Mutating a minibinder against a bacterial HTH merR-type domain-containing protein

Target sequence: MNDRMRIGDLTERAGVTPRTVRYYESIGLLPPGEREGHGQHYYGEETLARLRKIDQLKKLGLSLDEIRDVIDLYFTDSSGIQPKQKVLAILHQHLAEVNQKIGALQQFRAELQSNIERFECWLEEQEHR

Starting binder: DEEIEELIRRLREAIRALISLIARLIRIARRIMEEPSGGNSPEKREMLAQVFFLITEALERLAEAIEELERLKARAANRGPQ

Folding the sequences together gives this model.
């Protein structure tokens, strides 16, 4: 493709930092840029599109590991259905985890109320001596 | 969506309830320390230890719940996937 970019142009257009791009490359979230000459890396429009999708998925609350599990589907499934199904499953799991945490808080609340009643009974016994 | 908003509502209620119980535990600790008939008995020291342990545990759970609430609020602001 004839729209090759250096890291500075890529990061400006994607709204990220060069450090972020290097980090994503290091963890396998982006393919490395194509090398030419001494340390010069070039990127295509496909990398820019991938960065924008990564940003959208981060805003939905997906971790970088979760994004890695789904990101390639956005670029290989022309229907777009499979990546959306996977993202919805991830989001439903996040909500299920929140619901479980709320249940745990409700159980802890009941434990505190029981202990408070015991402490108040002890205090009343002391006050009536 | 509606599911996220319901979870936010339930979590806020749980946080408020936890704050209320922490306030009660703090008042109980003060009443135990001020109780004159017990002096510095081993029983009074044990009760205070239990109350402070529960206050510490409750504060940890409160901090975690507040973090979770902030995550849910951020997610609700971004809507579903495209």
């Amino acid at each position: 493709m004839n729209d090759r970019m250096r890291i500075g142009d890529l990061t400006e257009r994607a709204g990220v930092t060069p450090r972020t791009v290097r980090y994503y490359e290091s963890i396998g979230l982006l393919p490395p840029g194509e090398r030419e000459g001494h340390g010069q890396h070039y990127y295509g429009e496909e990398t820019l599109a991938r960065l924008r999708k990564i940003d959208q998925l981060k805003k939905l609350g997906l971790s970088l590991d979760e994004i890695r599990d789904v990101i390639d589907l956005y670029f290989t499934d022309s229907s777009g259905i499979q990546p959306k199904q996977k993202v919805l499953a991830i989001l439903h799991q996040h909500l299920a985890e929140v619901n479980q945490k709320i249940g745990a808080l409700q159980q802890f609340r009941a434990e505190l109320q029981s202990n408070i009643e015991r402490f108040e009974c002890w205090l009343e016994e002391q006050e009536h001596r | 969506d509606e599911e996220i908003e319901e979870l936010i509502r339930r979590l806020r209620e749980a946080i408020r309830a936890l704050i209320s119980l922490i306030a009660r535990l703090i008042r109980i600790a003060r009443r135990i320390m001020e109780e004159p008939s017990g002096g510095n008995s081993p029983e009074k020291r044990e009760m205070l230890a239990q109350v402070f342990f529960l206050i510490t545990e409750a504060l940890e759970r409160l901090a975690e719940a507040i973090e979770e609430l902030e995550r849910l609020k951020a997610r609700a602001a971004n809507r579903g996937p495209q």

All structures and binding effects here are computed predictions, not measurements.

Round 1. I28F/A58E/L72Y. In the binder's first helix, Ile28 rests against target Ile116, Phe119 and Glu120; in its second, Ala58 meets target Phe108 and Leu72 meets Val98. The variant is far less likely to bind, by the model, and the starting design remains the baseline. No reliable complex emerges. Added bulk or charge may disrupt these largely nonpolar contacts, but no mutation can be singled out.

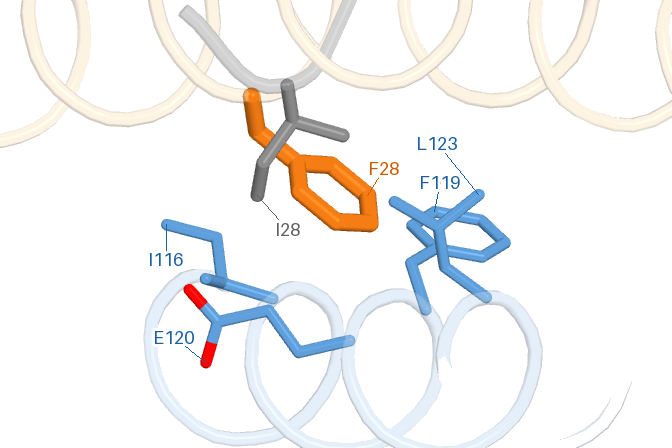
I28F near target Ile116, Phe119, Glu120 and Leu123, with the old side chain gray, the new one orange and target residues blue. Throughout, dashed lines are the polar contacts of just the one model drawn; a bond that most other predictions lack is treated as absent in the text.

Round 2. P81N. Pro81, in the binder's C-terminal tail, has no lasting target contact. The mutation is predicted to be tolerated but is not kept. Asn81 also stays clear of the target, which probably explains the indifference.

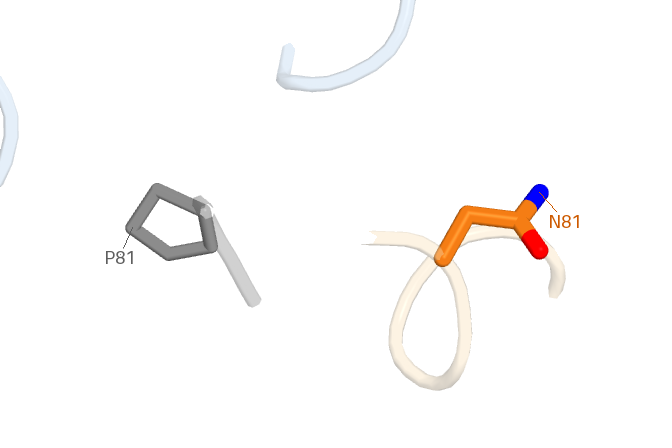
P81N, with the old binder overlaid on the new pose and no target residue near enough to draw.

Round 3. I4P/E57L. First-helix Ile4 touches target Leu95, and second-helix Glu57 touches Phe108. The pair is level with the baseline by the score and is set aside. Pro4 and Leu57 keep the same partners, with small shifts elsewhere. Proline is probably acceptable because it falls so near the helix's start.

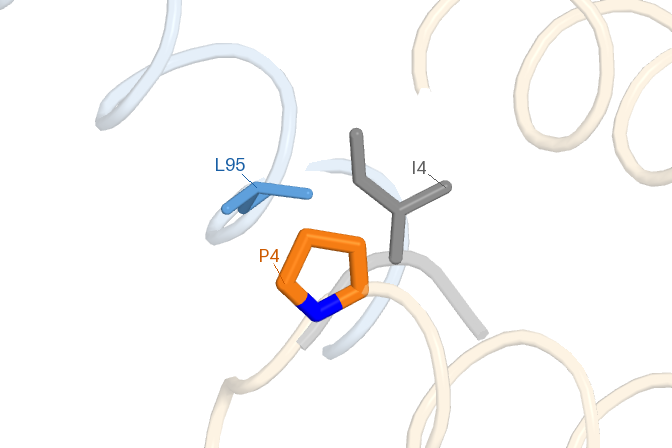
I4P beside target Leu95.

Round 4. R10F/L21F/E68R. Binder Arg10 hydrogen-bonds to target Asn99, Leu21 lies among Arg109, Leu112, Gln113 and Ile116, and Glu68 forms a salt bridge with Lys101. The combination is predicted to be severely damaging and is dropped. The model cannot place the binder with confidence. Lost polar pairings and crowding at position 21 are both plausible causes.

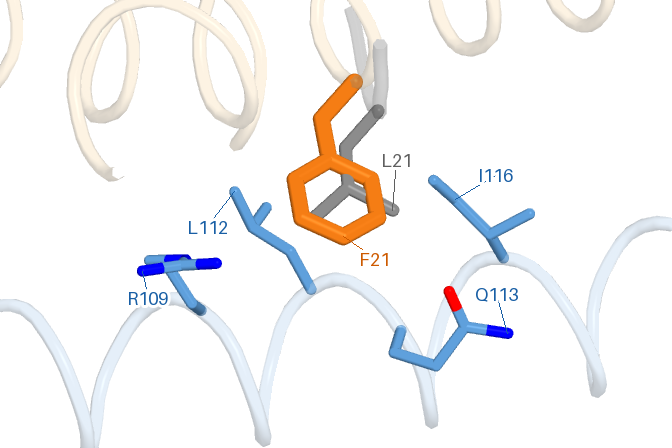
L21F among target Arg109, Leu112, Gln113 and Ile116.

Round 5. L72F/N78D. Late in the binder's second helix, Leu72 touches target Val98, and Asn78 grazes Lys59 and Leu60. The variant is expected to be a much weaker binder and is discarded. Phe72 reaches Leu95 as well as Val98, and Asp78 meets Lys59, but binder Glu3 and Ile4 lose Leu95. The ring may displace the first helix, consistent with Tyr72 in round 1, though neither is tested alone.

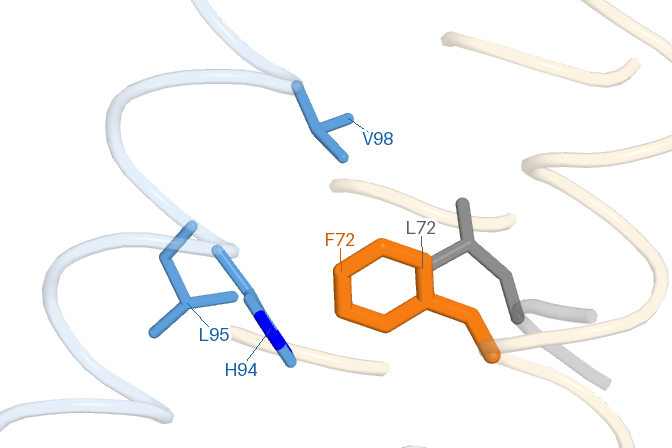
L72F near target His94, Leu95 and Val98.

Round 6. L18A/R24Q/L54I. Binder Leu18 contacts target Phe108, Arg24 lies on Ile116 and pairs with Glu120, and Leu54 touches Leu112, Asn115 and Phe119. This design is inferior by the score, so the baseline stands. Ala18 loses Phe108, Gln24 loses the salt bridge, and Ile54 loses Leu112. Any of these could contribute.

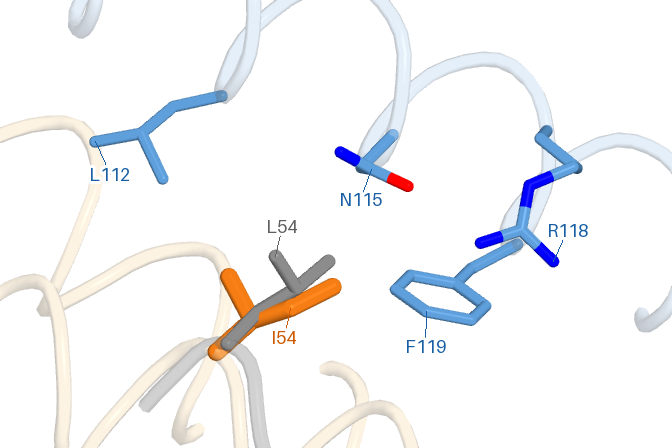
L54I near target Leu112, Asn115, Arg118 and Phe119.

Round 7. R75Y. Second-helix Arg75 lies against target Leu91 and Leu95 and hydrogen-bonds to the Leu91 backbone. Predicted binding is essentially unchanged, and the mutation is not adopted. Tyr75 sits against Leu60 and Leu91, perhaps offsetting the lost hydrogen bond with nonpolar contact.

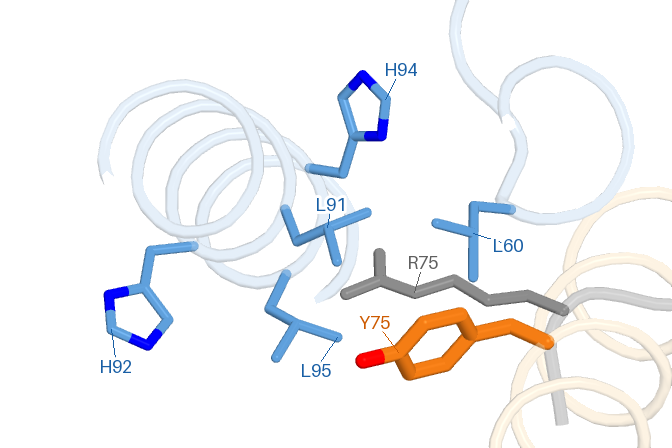
R75Y near target Leu60, Leu91, His92, His94 and Leu95.

Round 8. L7G. First-helix Leu7 nestles against target Leu95, Val98 and Asn99. By the model, the mutant is much less likely to bind, and leucine stays. There is no dependable pose. Glycine probably both leaves this hydrophobic patch uncovered and loosens the helix.

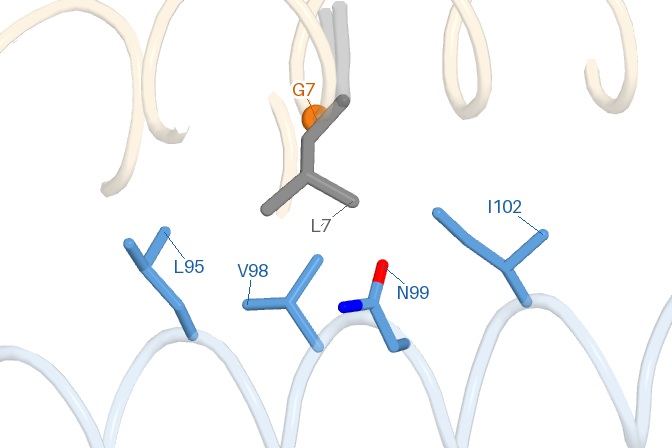
L7G facing target Leu95, Val98, Asn99 and Ile102.

Round 9. I4V. Ile4, near the binder's N-terminus, leans on target Leu95. The mutation is predicted to be advantageous and enters the baseline. Val4 touches the same leucine, so the contacts do not explain the gain.

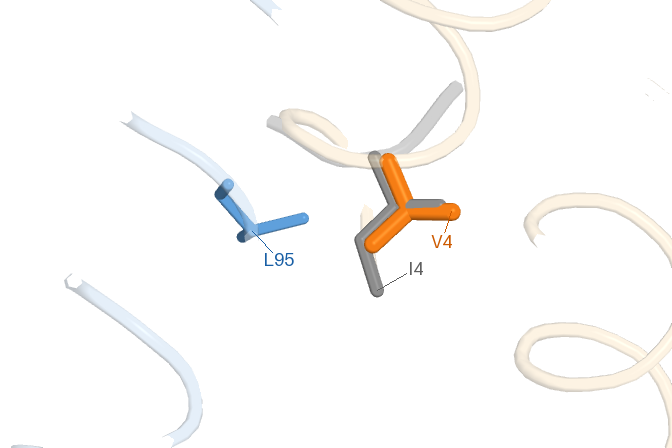
I4V beside target Leu95.

Round 10. R75K. In the current baseline, binder Arg75 touches target Leu91, His94 and Leu95 and hydrogen-bonds to His94. The mutant is predicted to bind more weakly and is not kept. Lys75 retains only the hydrogen bond, suggesting that the lost packing matters in this setting.

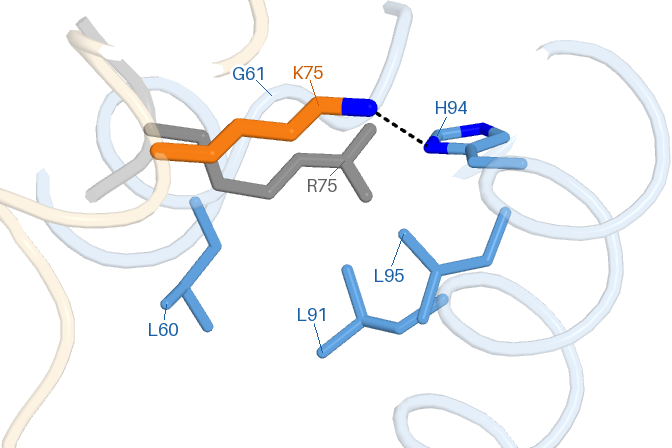
R75K near target Leu60, Gly61, Leu91, His94 and Leu95.

Round 11. V51G/Q82F. Second-helix Val51 contacts target Phe119, and the binder's last residue, Gln82, contacts Leu60. The pair is expected to make a stronger binder and becomes the baseline. Phe82 settles among Leu60, Lys84, Val87 and Leu88, and its backbone hydrogen-bonds to Tyr74. Gly51 only skims Phe119, which binder Ile32 now reaches. Burying the new ring is the likelier benefit, though the mutations are not separated.

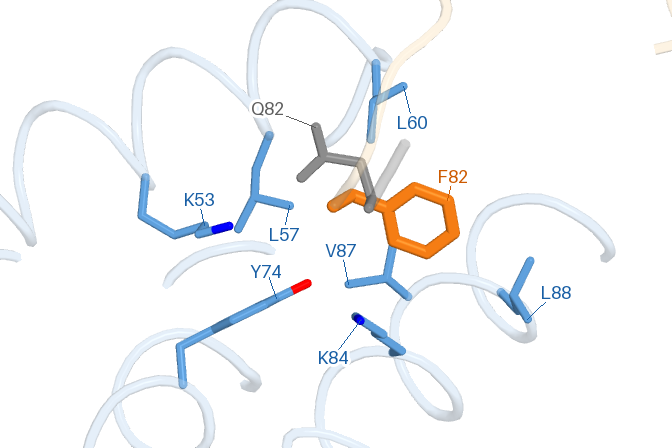
Q82F near target Lys53, Leu57, Leu60, Tyr74, Lys84, Val87 and Leu88.

Round 12. L21Q/R79I. First-helix Leu21 now touches target Arg109 and Leu112, while Arg79 in the tail has no regular partner. The variant is less likely to bind, by the model, and is dropped. Gln21 hydrogen-bonds to Arg109 and Gln113, and Ile79 brushes Leu60. The new bonds may not repay the cost of putting an amide beside Leu112 and Ile116.

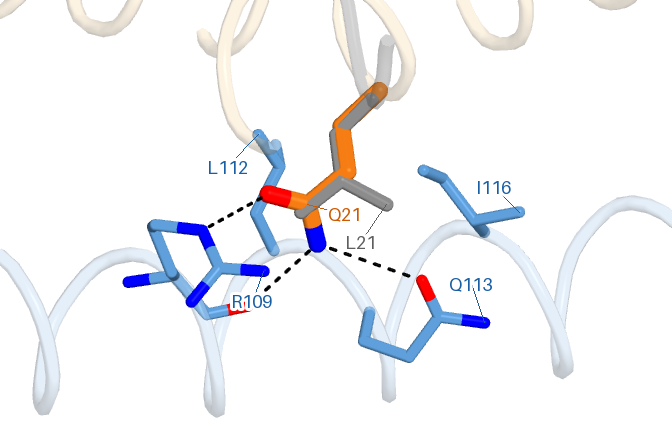
L21Q among target Arg109, Leu112, Gln113 and Ile116.

Round 13. K44R/R79I. Second-helix Lys44 rests on target Trp122, and Arg79 has no persistent contact. Both together are predicted to be tolerated, and the baseline is unchanged. Arg44 keeps Trp122, and Ile79 finds no stable partner. This points toward L21Q as the liability in round 12.

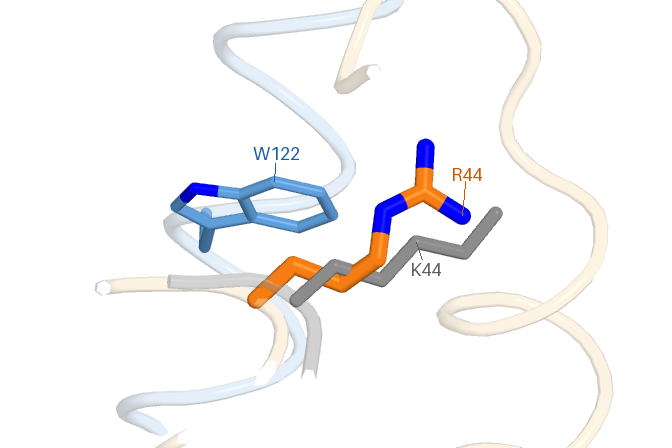
K44R beside target Trp122.

Round 14. A14L/R75K/P81N. First-helix Ala14 hardly reaches target Leu105 and Arg109. Binder Arg75 lies on Leu91 and Leu95, bonding to the Leu91 backbone, and Pro81 grazes Gln56. The variant is predicted to bind more tightly, and all three mutations join the baseline. Leu14 spans Ile102, Leu105, Gln106 and Arg109. Lys75 lies against Leu60, Leu91 and His94, hydrogen-bonding to His94 and the Leu60 backbone, while Asn81 stays peripheral. Leu14 plausibly fills a gap, but Lys75 sits differently than in round 10 and may also help.

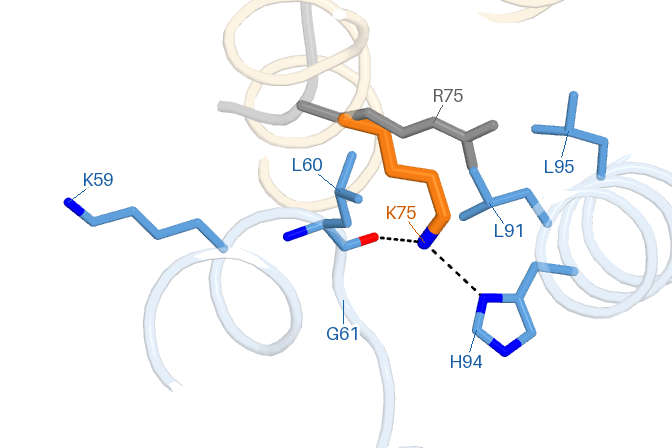
R75K near target Lys59, Leu60, Gly61, Leu91, His94 and Leu95.

Round 15. R24Q/E68R. Binder Arg24 and Glu68, one on each helix, form salt bridges with target Glu120 and Lys101, respectively. The changes are predicted to be damaging and are rejected. Both bridges vanish, and Arg68 puts a positive charge beside Lys101. Lost charge complementarity is the likely cause, in line with rounds 4 and 6.

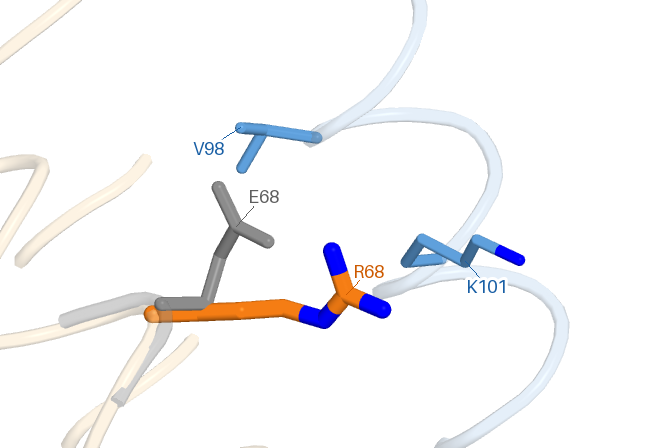
E68R near target Val98 and Lys101.

Round 16. L14V/A17P. In the first helix, Leu14 covers target Ile102, Leu105, Gln106 and Arg109, and Ala17 just brushes Arg109. By the score the variant is on a par with the baseline, which is retained. Val14 keeps Leu105 and Gln106, while Pro17 leans on Arg109, perhaps compensating. The contacts do not show why a mid-helix proline costs so little.

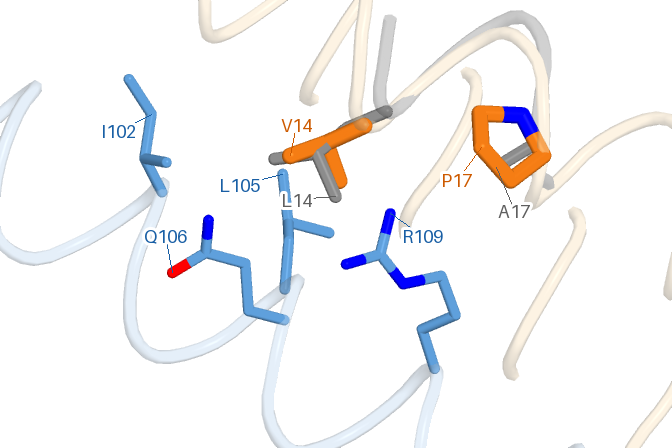
L14V and A17P near target Ile102, Leu105, Gln106 and Arg109.

Round 17. L14M/A58K. Binder Leu14 occupies the same site around target Leu105, and second-helix Ala58 faces Phe108. A much weaker binder is expected, and neither mutation is kept. Met14 loses Ile102. Lys58 touches Phe108 and Leu112 and gains a salt bridge to Glu111, but binder Glu57 loses Phe108 and Arg61 loses Leu105. A long, charged side chain may not fit at 58, as round 1 also suggests, although Met14 could share the blame.

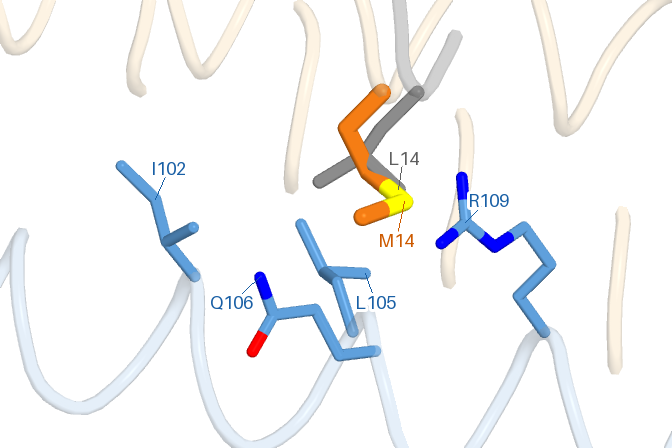
L14M near target Ile102, Leu105, Gln106 and Arg109.

The best design comes from round 14 and carries I4V/A14L/V51G/R75K/P81N/Q82F. It is far superior to the starting design by the score, and its modelled interface is confident.

Final binder: DEEVEELIRRLRELIRALISLIARLIRIARRIMEEPSGGNSPEKREMLAQGFFLITEALERLAEAIEELERLKAKAANRGNF

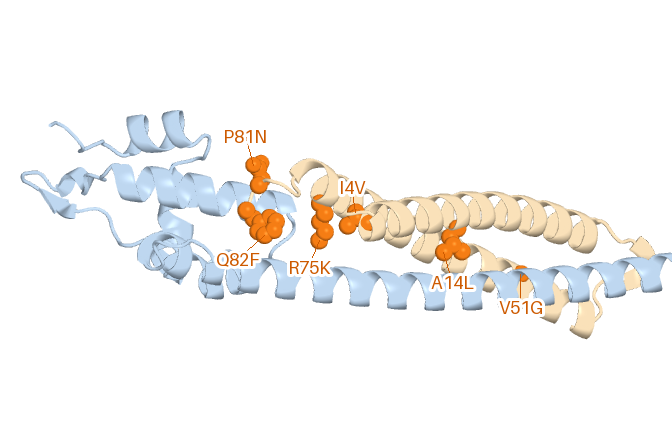
The whole final complex, with the target pale blue, the binder pale orange and side chains that differ from the start as orange spheres.

The predictions favor a binder whose two helices cover the target's hydrophobic stripe from Leu91 to Leu123, mainly with aliphatic side chains. Binder Leu7, against target Leu95 and Val98, has the clearest support, and valine is preferred to isoleucine at 4. The favored design also has leucine at 14 against target Leu105, where valine appears acceptable, and at 21 against Leu112. Binder Leu18, Ile28 and Leu54 carry the interface across target Phe108, Ile116 and Phe119, though they are only changed in combinations.

At the edges, the predictions favor binder Arg24 opposite target Glu120, Glu68 opposite Lys101, and an aromatic residue at 82 reaching Leu60, Val87 and Leu88. Position 75 seems to need a side chain large enough to lie against target Leu91, which lysine manages only in some contexts. Positions 79 and 81 look permissive.

The predictions argue against glycine at binder position 7 and, less directly, against glutamine at 21, aromatic rings at 21, 28 or 72, charged residues at 58, and breaking the salt bridges. A new hydrogen bond or salt bridge is not enough to improve predicted binding when the surrounding nonpolar fit suffers.